# Side-chain edits in a nanobody against a BlaI/MecI/CopY family regulator

The target is a BlaI/MecI/CopY family transcriptional regulator from Eubacteriales.

Target sequence: MNRRTTEISQCELTVMKCIWDLKAETGEVTCAQVMEKLKEDYGLTYKDTTVYTFLKNLINKGFVSSEKKGITYYTPIRKEEDYRTDLLKQSKKFWFNDSVADFVEAVLKLDTITAEDKKKIKGLIK

Starting nanobody, numbered sequentially along the chain: EVQLVESGGGVVQPGGSLRLSCAASGFVDSIRVNYWYRQAAGIERELIASITLDGIIYYVDSVKGRFTISRDNSENTMYLQMNSLRAEDTGLYYCAAYAILSPYDDDIYWGQGTLVTVSS

Modelled complex:
């Protein structure tokens, strides 16, 4: 069995994104809220048993902790910003030979960059 | 059931070190994640470190670089090495464990806490 303890599935990441969003919005995260958020934001309708399986996997992988206070509440351990930074680092290394300049150049070639974005980006480089 | 007993708390001067231990007993093979929490007076307890069964480690920013979590699976004991201690590290330190006892019975289990006091 090949275990990649830092990798999660796309389904697990989608559930994790719901958890990060719910924590920021309401401060409390339950399985029922995750099910509703999956439906609202992603059009995904899973049975509660399926969502519980994703939650247990996230706990086992160190992304989430749980506590039972009548019902079970979930708290993100792994920060969304930290996870996003790790993904950016992996992409930079894999696709751009660890070159910040090449990575930024690729981003600037995207079709959706507005004039406002260009002005803001120029302000970041001093 | 899982029982957790902390030890190693005490009084230390700023800049000092302490090593906390958390001994687990009962259904120890069911433990999936080990945690350290701390609670300062008047504040909700805070997760400060965790280690998964596969060795994935988390630290809260305020302790990163100063604290080290480790686990001795042969002794069913988890440790927290605390270096460069500061006054704000004062509090009750709890170990906790997430365990799956059966497909329908998973929970987090808590120790009773060990007091750490950092004072000049």
């Amino acid at each position: 069995m090949n275990r990649r303890t830092t990798e999660i599935s796309q389904c697990e990441l989608t559930v994790m994104k719901c958890i990060w969003d719910l924590k920021a919005e309401t401060g409390e995260v339950t399985c029922a809220q995750v099910m509703e958020k999956l439906k609202e934001d992603y059009g995904l309708t899973y049975k509660d048993t399926t969502v519980y399986t994703f939650l247990k996997n996230l706990i086992n992988k160190g992304f989430v902790s749980s506590e039972k206070k009548g019902i079970t509440y979930y708290t993100p351990i792994r920060k969304e910003e930290d996870y996003r930074t790790d993904l950016l680092k992996q992409s930079k290394k894999f696709w751009f030979n660890d070159s910040v300049a090449d990575f930024v150049e690729a981003v600037l070639k995207l079709d959706t960059i507005t004039a406002e974005d260009k002005k803001k980006i120029k302000g970041l480089i001093k | 059931e899982v029982q957790l007993v902390e030890s190693g708390g005490g009084v230390v001067q700023p800049g000092g070190s302490l090593r906390l231990s958390c001994a687990a007993s009962g259904f120890v093979d069911s433990i999936r994640v080990n945690y350290w929490y701390r609670q300062a007076a008047g504040i909700e307890r805070e997760l400060i470190a965790s280690i998964t069964l596969d060795g994935i480690i988390y630290y809260v920013d305020s302790v990163k670089g100063r604290f080290t979590i480790s686990r001795d699976n042969s002794e069913n004991t988890m440790y927290l090495q605390m270096n460069s201690l500061r006054a704000e590290d004062t509090g009750l330190y709890y170990c906790a464990a997430y365990a799956i006892l059966s497909p329908y019975d998973d929970d987090i289990y808590w120790g009773q806490g060990t007091l750490v006091t950092v004072s000049s």

All structures and binding effects described here are computed, and none has been measured.

## 1. Tyr35Ser/Ile56Pro

Tyr35Ser/Ile56Pro is predicted to be a large step back from the parent, meaning the best design so far, here the starting nanobody. In the parent, Tyr35 of CDR1 rests against target Ser65, and Ile56 of CDR2 against target Thr5. The mutant cannot be placed reliably on the target. Serine removes a broad aromatic surface and proline restricts the backbone, so either edit could be responsible. Neither is kept.

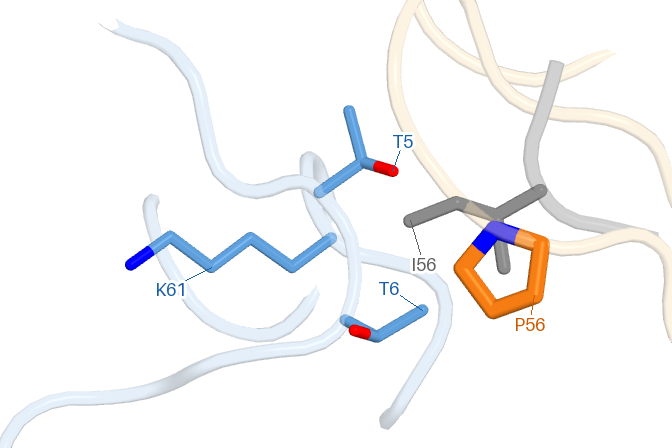
Ile56Pro overlaid on the parent's pose, with the old side chain gray, the new one orange, and target Thr5, Thr6 and Lys61 blue. Here and below, any dashes link polar atoms that lie close in one sampled model; only those that persist from model to model count as bonds in the text.

## 2. Val28Thr/Asp54Ala

Relative to the parent, Val28Thr/Asp54Ala makes the nanobody a better predicted binder. Neither position 28 in CDR1 nor position 54 in CDR2 holds a consistent contact with the target, before or after. One edit adds a hydroxyl with little change in size and the other removes a negative charge, but the contacts do not explain the gain. This mutant becomes the parent.

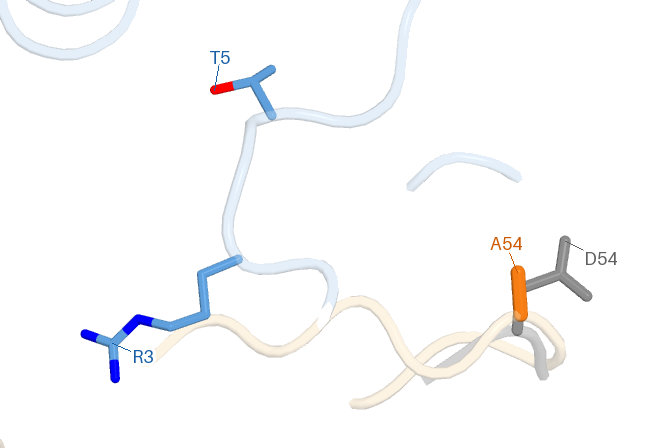
Asp54Ala, shown with target Arg3 and Thr5.

## 3. Arg32Val/Ile100Val

The affinity of the Arg32Val/Ile100Val mutant is estimated to be far lower than the parent's. Arg32 in CDR1 lies against Asn60, on a target helix, and Ile100 in CDR3 grazes the same residue. With valine at both positions, no dependable binding pose emerges. The shorter side chains may fail to reach the helix, although their separate effects are unknown. The parent stands.

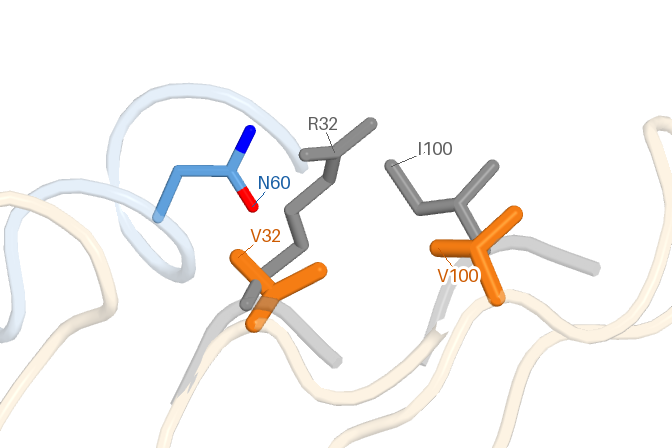
Arg32Val and Ile100Val, shown with target Asn60.

## 4. Ser50Phe

Ser50Phe is a severe setback for predicted binding. The small Ser50 of CDR2 only brushes target Ile77, and the phenylalanine mutant has no well-defined position on the target. A hydrophobic ring might seem a good partner for isoleucine, but binder Leu47 and Tyr58 already contact that residue, and there may be no room for more bulk. Serine stays.

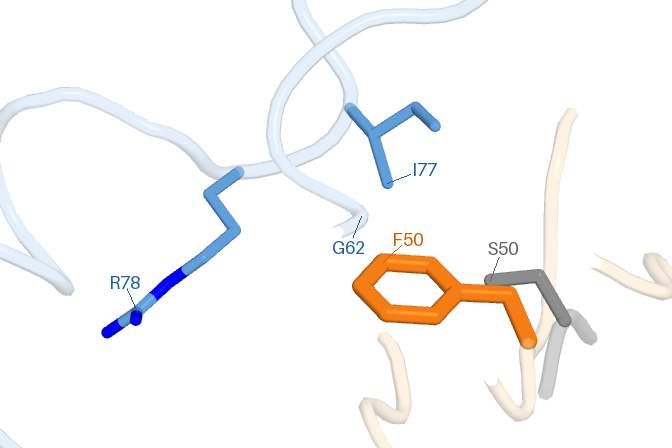
Ser50Phe, shown with target Gly62, Ile77 and Arg78.

## 5. Ile56Tyr/Tyr104Gly

Compared with the parent, Ile56Tyr/Tyr104Gly is expected to give a much poorer binder. Binder Ile56 sits against target Thr6 in this parent, while Tyr104 in CDR3 has no regular partner on the target. The mutant yields no trustworthy complex. Tyrosine may fit badly at position 56, or glycine may loosen CDR3, since a residue can support a loop's shape without touching the target. Both edits are dropped.

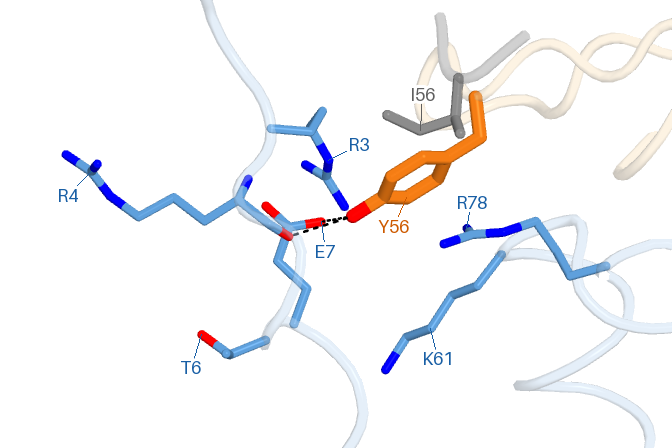
Ile56Tyr, shown with target residues including Thr6, Lys61 and Arg78.

## 6. Ile56Trp

The Ile56Trp mutant's estimated affinity is close to the parent's. Where isoleucine meets target Thr6, tryptophan lies against target Gly62 and Arg78 instead. Elsewhere, binder Asp107 gains a salt bridge to target Lys68. The changed contacts bring no clear advantage, so Ile56 remains. Position 56 can evidently hold a large ring, which casts some suspicion on Tyr104Gly in mutant 5, though tyrosine and tryptophan need not behave alike.

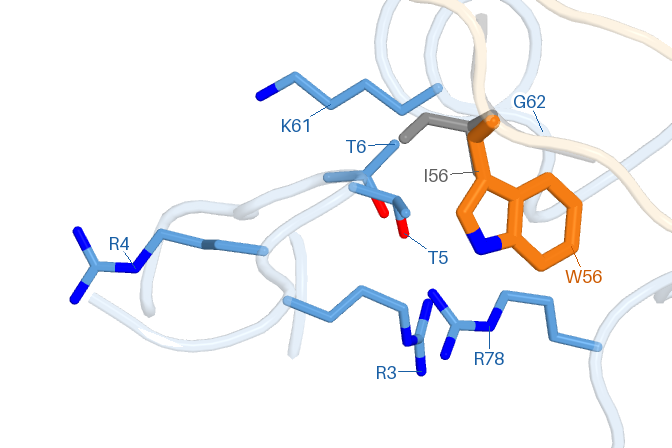
Ile56Trp, shown with target residues including Thr6, Gly62 and Arg78.

## 7. Val33Met

Val33Met is computed to fall far behind the parent. Val33 in CDR1 makes a hydrophobic contact with Ile59 on the target helix, and with methionine no reliable pose is found. Because the edit stands alone, the loss can be assigned to it. Both side chains are nonpolar, so shape is the likely issue: the site seems to suit compact, branched valine better than a longer chain. Valine is retained.

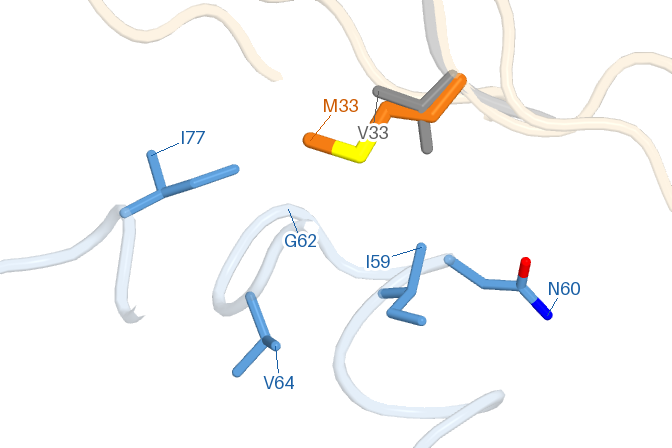
Val33Met overlaid on the parent's pose, with target residues including Ile59, Asn60 and Val64.

## 8. Ile100Glu

Ile100Glu makes the nanobody a better binder than the parent in the prediction. Ile100 in CDR3 only skims target Asn60, whereas glutamate forms a salt bridge with Lys56 on the target helix. The gain probably comes from exchanging an underused hydrophobic side chain for one that complements a nearby positive charge. Glu100 joins Thr28 and Ala54 in the new parent.

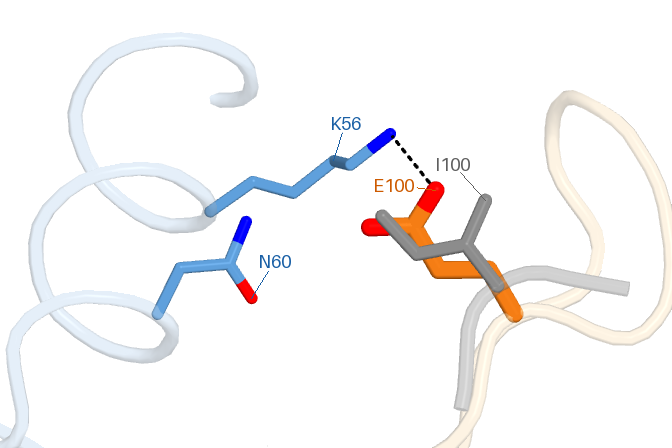
Ile100Glu, shown with target Lys56 and Asn60.

## 9. Ile56Leu/Tyr98Lys

The estimated affinity of Ile56Leu/Tyr98Lys lies far below that of the parent. Before the edits, binder Ile56 contacts target Thr6 and Lys61, and Tyr98 of CDR3 covers target Ile59. Afterward the complex cannot be modelled with confidence. Lysine is the stronger suspect, since it puts a charge where a ring met a hydrophobic side chain, but leucine's part is not separated. The parent is unchanged.

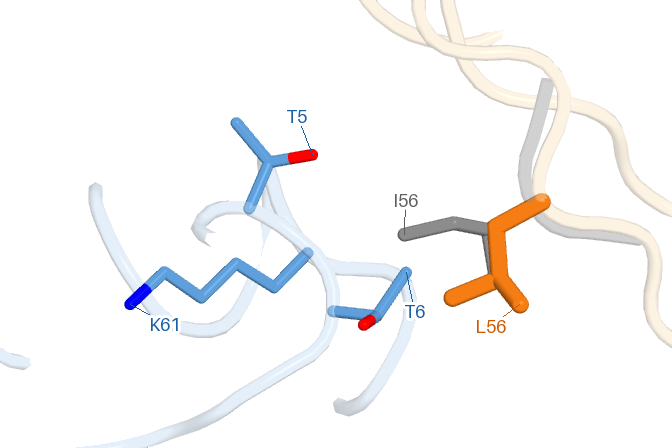
Ile56Leu overlaid on the parent's pose, with target Thr5, Thr6 and Lys61.

## 10. Thr52Lys/Tyr98Met

Thr52Lys/Tyr98Met is a large predicted regression. In the parent, Thr52 of CDR2 lightly touches target Asn60, Lys61 and Gly62, and binder Tyr98 meets target Ile59. The mutant has no convincing pose. The new lysine could be repelled by target Lys61, and methionine, though hydrophobic, lacks the flat face of a ring. Either could matter, and neither edit is carried forward.

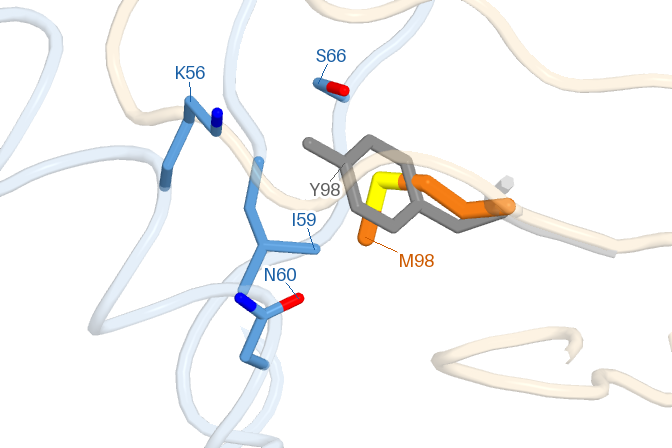
Tyr98Met overlaid on the parent's pose, with target Lys56, Ile59, Asn60 and Ser66.

## 11. Tyr35Asn/Tyr58Ala

Set against the parent, Tyr35Asn/Tyr58Ala is modelled as a much weaker binder. Binder Tyr35 lies on Ser65 in a target strand, and Tyr58 of CDR2 on Ile77 in a target loop. Without the two rings, the nanobody's placement becomes uncertain. Lost packing surface is a plausible cause, though it cannot be divided between the sites. Both tyrosines stay in the parent.

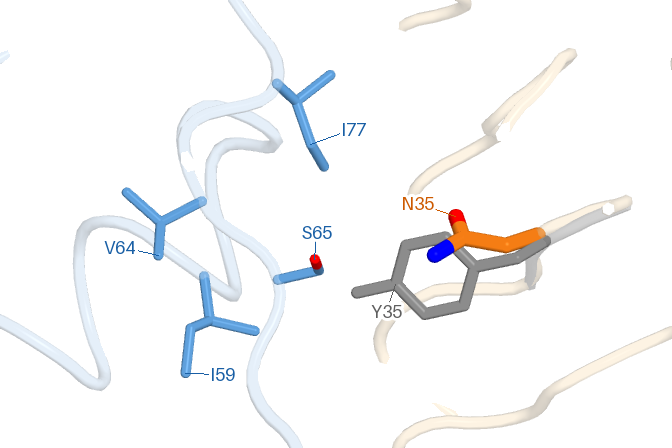
Tyr35Asn overlaid on the parent's pose, with target Ile59, Val64, Ser65 and Ile77.

## 12. Tyr98Phe/Asp107Asn

The Tyr98Phe/Asp107Asn mutant's affinity is estimated to be lower than the parent's. Phe98 preserves the contact with target Ile59. Farther along CDR3, Asp107 rests against target Lys68, whereas asparagine only grazes target Glu67 and Lys68. Binder Asp106 gains a salt bridge to target Lys56, which does not make up the difference. The cost may lie in the lost charge beside a lysine, the lost tyrosine hydroxyl, or both. The edits are set aside.

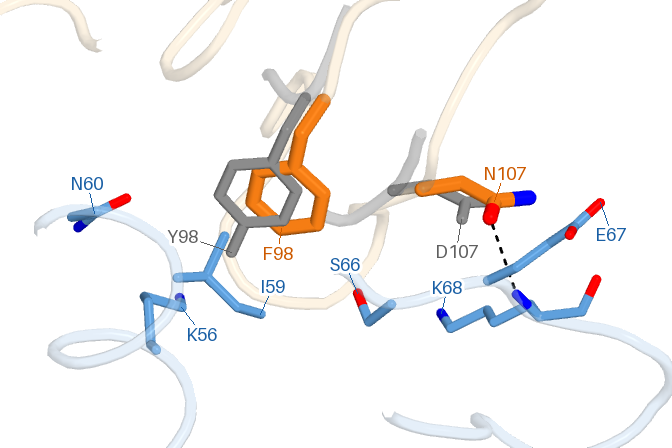
Tyr98Phe and Asp107Asn, shown with target residues including Ile59, Glu67 and Lys68.

## 13. Ala54Asp/Tyr58Phe

Ala54Asp/Tyr58Phe is a predicted improvement on the parent. Restoring aspartate at binder position 54 gives up a faint contact with target Thr5, while Phe58 lies against target Ile77 as tyrosine did. A ring without a hydroxyl may suit that nonpolar partner better, but the contacts hardly change and neither edit is isolated. The mutant becomes the parent, with Thr28, Phe58 and Glu100 as its differences from the start.

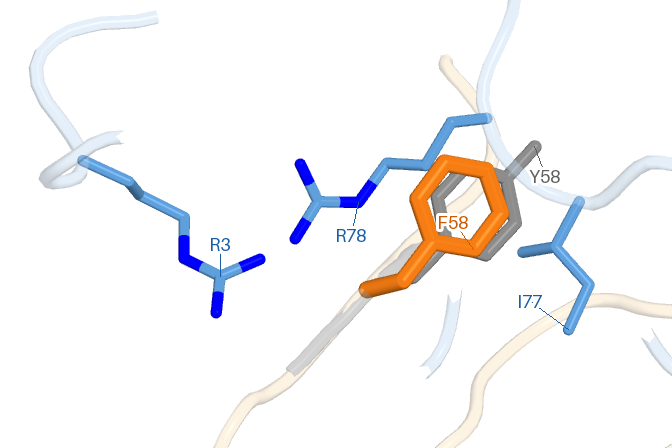
Tyr58Phe, shown with target Arg3, Ile77 and Arg78.

## 14. Tyr98Thr/Asp107His

Relative to the parent, Tyr98Thr/Asp107His makes a far poorer predicted binder. In the parent, Tyr98 covers target Ile59, and Asp107 both leans on target Lys68 and hydrogen-bonds to its backbone. No reliable arrangement is found for the mutant. Threonine is probably too small to replace the ring, and histidine lacks aspartate's shape and negative charge, so two CDR3 contacts may fail together. Neither edit is adopted.

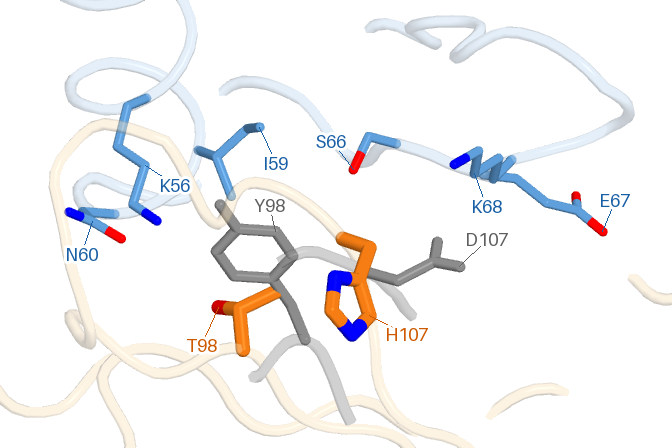
Tyr98Thr and Asp107His, shown with target residues including Ile59, Glu67 and Lys68.

## 15. Phe58Tyr/Tyr98Phe

The computed affinity of Phe58Tyr/Tyr98Phe is much lower than the parent's. Both rings keep their partners: Tyr58 meets target Ile77, and Phe98 meets target Ile59 and now also Lys56. The losses appear elsewhere. Binder Asp107 loses its hydrogen bond to the backbone of target Lys68, while Ile108 in CDR3 loses its packing against target Glu67, and framework Trp110 its hydrogen bond to that residue.

Both mutants containing Phe98 weaken contacts with this target strand, suggesting that the Tyr98 hydroxyl helps position CDR3. Each has a second edit, however, and here it reverses part of mutant 13. The parent is kept.

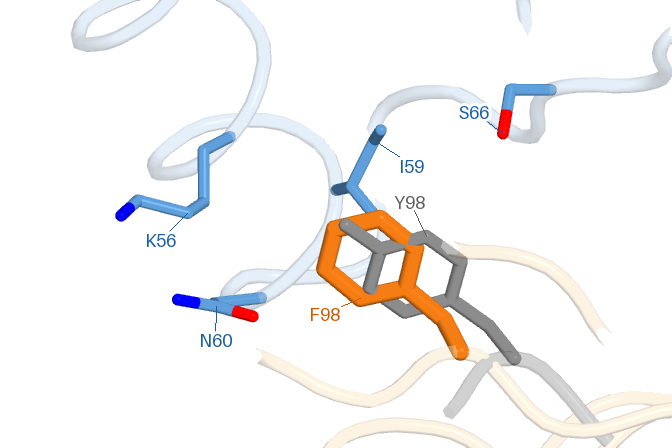
Tyr98Phe, shown with target Lys56, Ile59, Asn60 and Ser66.

## 16. Tyr98Glu

Tyr98Glu brings a steep predicted decline from the parent. The tyrosine that covers target Ile59 is gone, and the mutant settles into no credible pose. This single edit shows that position 98 matters in its own right. Glutamate helps at binder position 100, where it meets a lysine, but here it probably sets a charge against a nonpolar surface. Tyr98 stays.

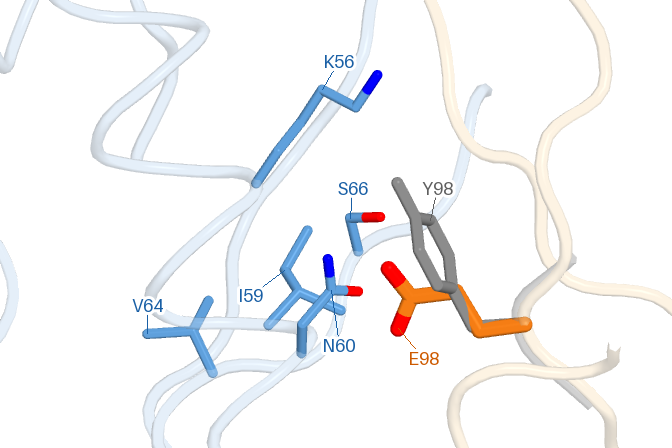
Tyr98Glu overlaid on the parent's pose, with target residues including Lys56, Ile59 and Val64.

## What the predictions favor

The best design of the series is mutant 13, which differs from the start by Val28Thr/Tyr58Phe/Ile100Glu. It is predicted to bind far better than the starting nanobody, and its interface is modelled with moderate confidence.

Final sequence: EVQLVESGGGVVQPGGSLRLSCAASGFTDSIRVNYWYRQAAGIERELIASITLDGIIFYVDSVKGRFTISRDNSENTMYLQMNSLRAEDTGLYYCAAYAELSPYDDDIYWGQGTLVTVSS

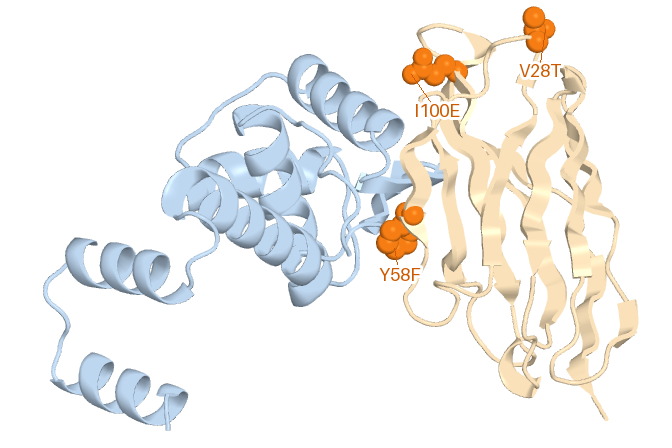
The final complex, with the target pale blue, the binder pale orange and the side chains that differ from the start as orange spheres.

The predictions favor well-fitted cover for two target isoleucines. Target Ile59 takes a compact valine at binder position 33 and a tyrosine at 98, and every mutant that replaces either fares worse. Target Ile77 takes binder Leu47 and a ring at 58, phenylalanine in the best design. Binder Arg32 and Tyr35 add packing against target Asn60 and Ser65, respectively, although the evidence for keeping them comes only from paired edits.

Around these contacts, acidic binder residues meet target lysines: Glu100 with Lys56, Asp61 with Lys79, and Asp107 with Lys68. Of these, only Glu100 has its benefit shown by a single edit. Binder Asp106 also hydrogen-bonds to target Tyr52, and binder Ile108 and Trp110 engage target Glu67. There is some freedom at binder position 56, which accepts isoleucine or tryptophan, and at 54, where alanine and aspartate each appear in an improved mutant.

The predictions disfavor methionine at binder position 33, a bulky ring at 50 and a charge in place of Tyr98. They also urge caution in stripping the rings from 35 and 58, neutralizing Asp107 or placing glycine at 104. On this evidence, the target is best served by preserving the shapes that cover its hydrophobic residues and adding negative charge where it can reach a lysine without displacing them.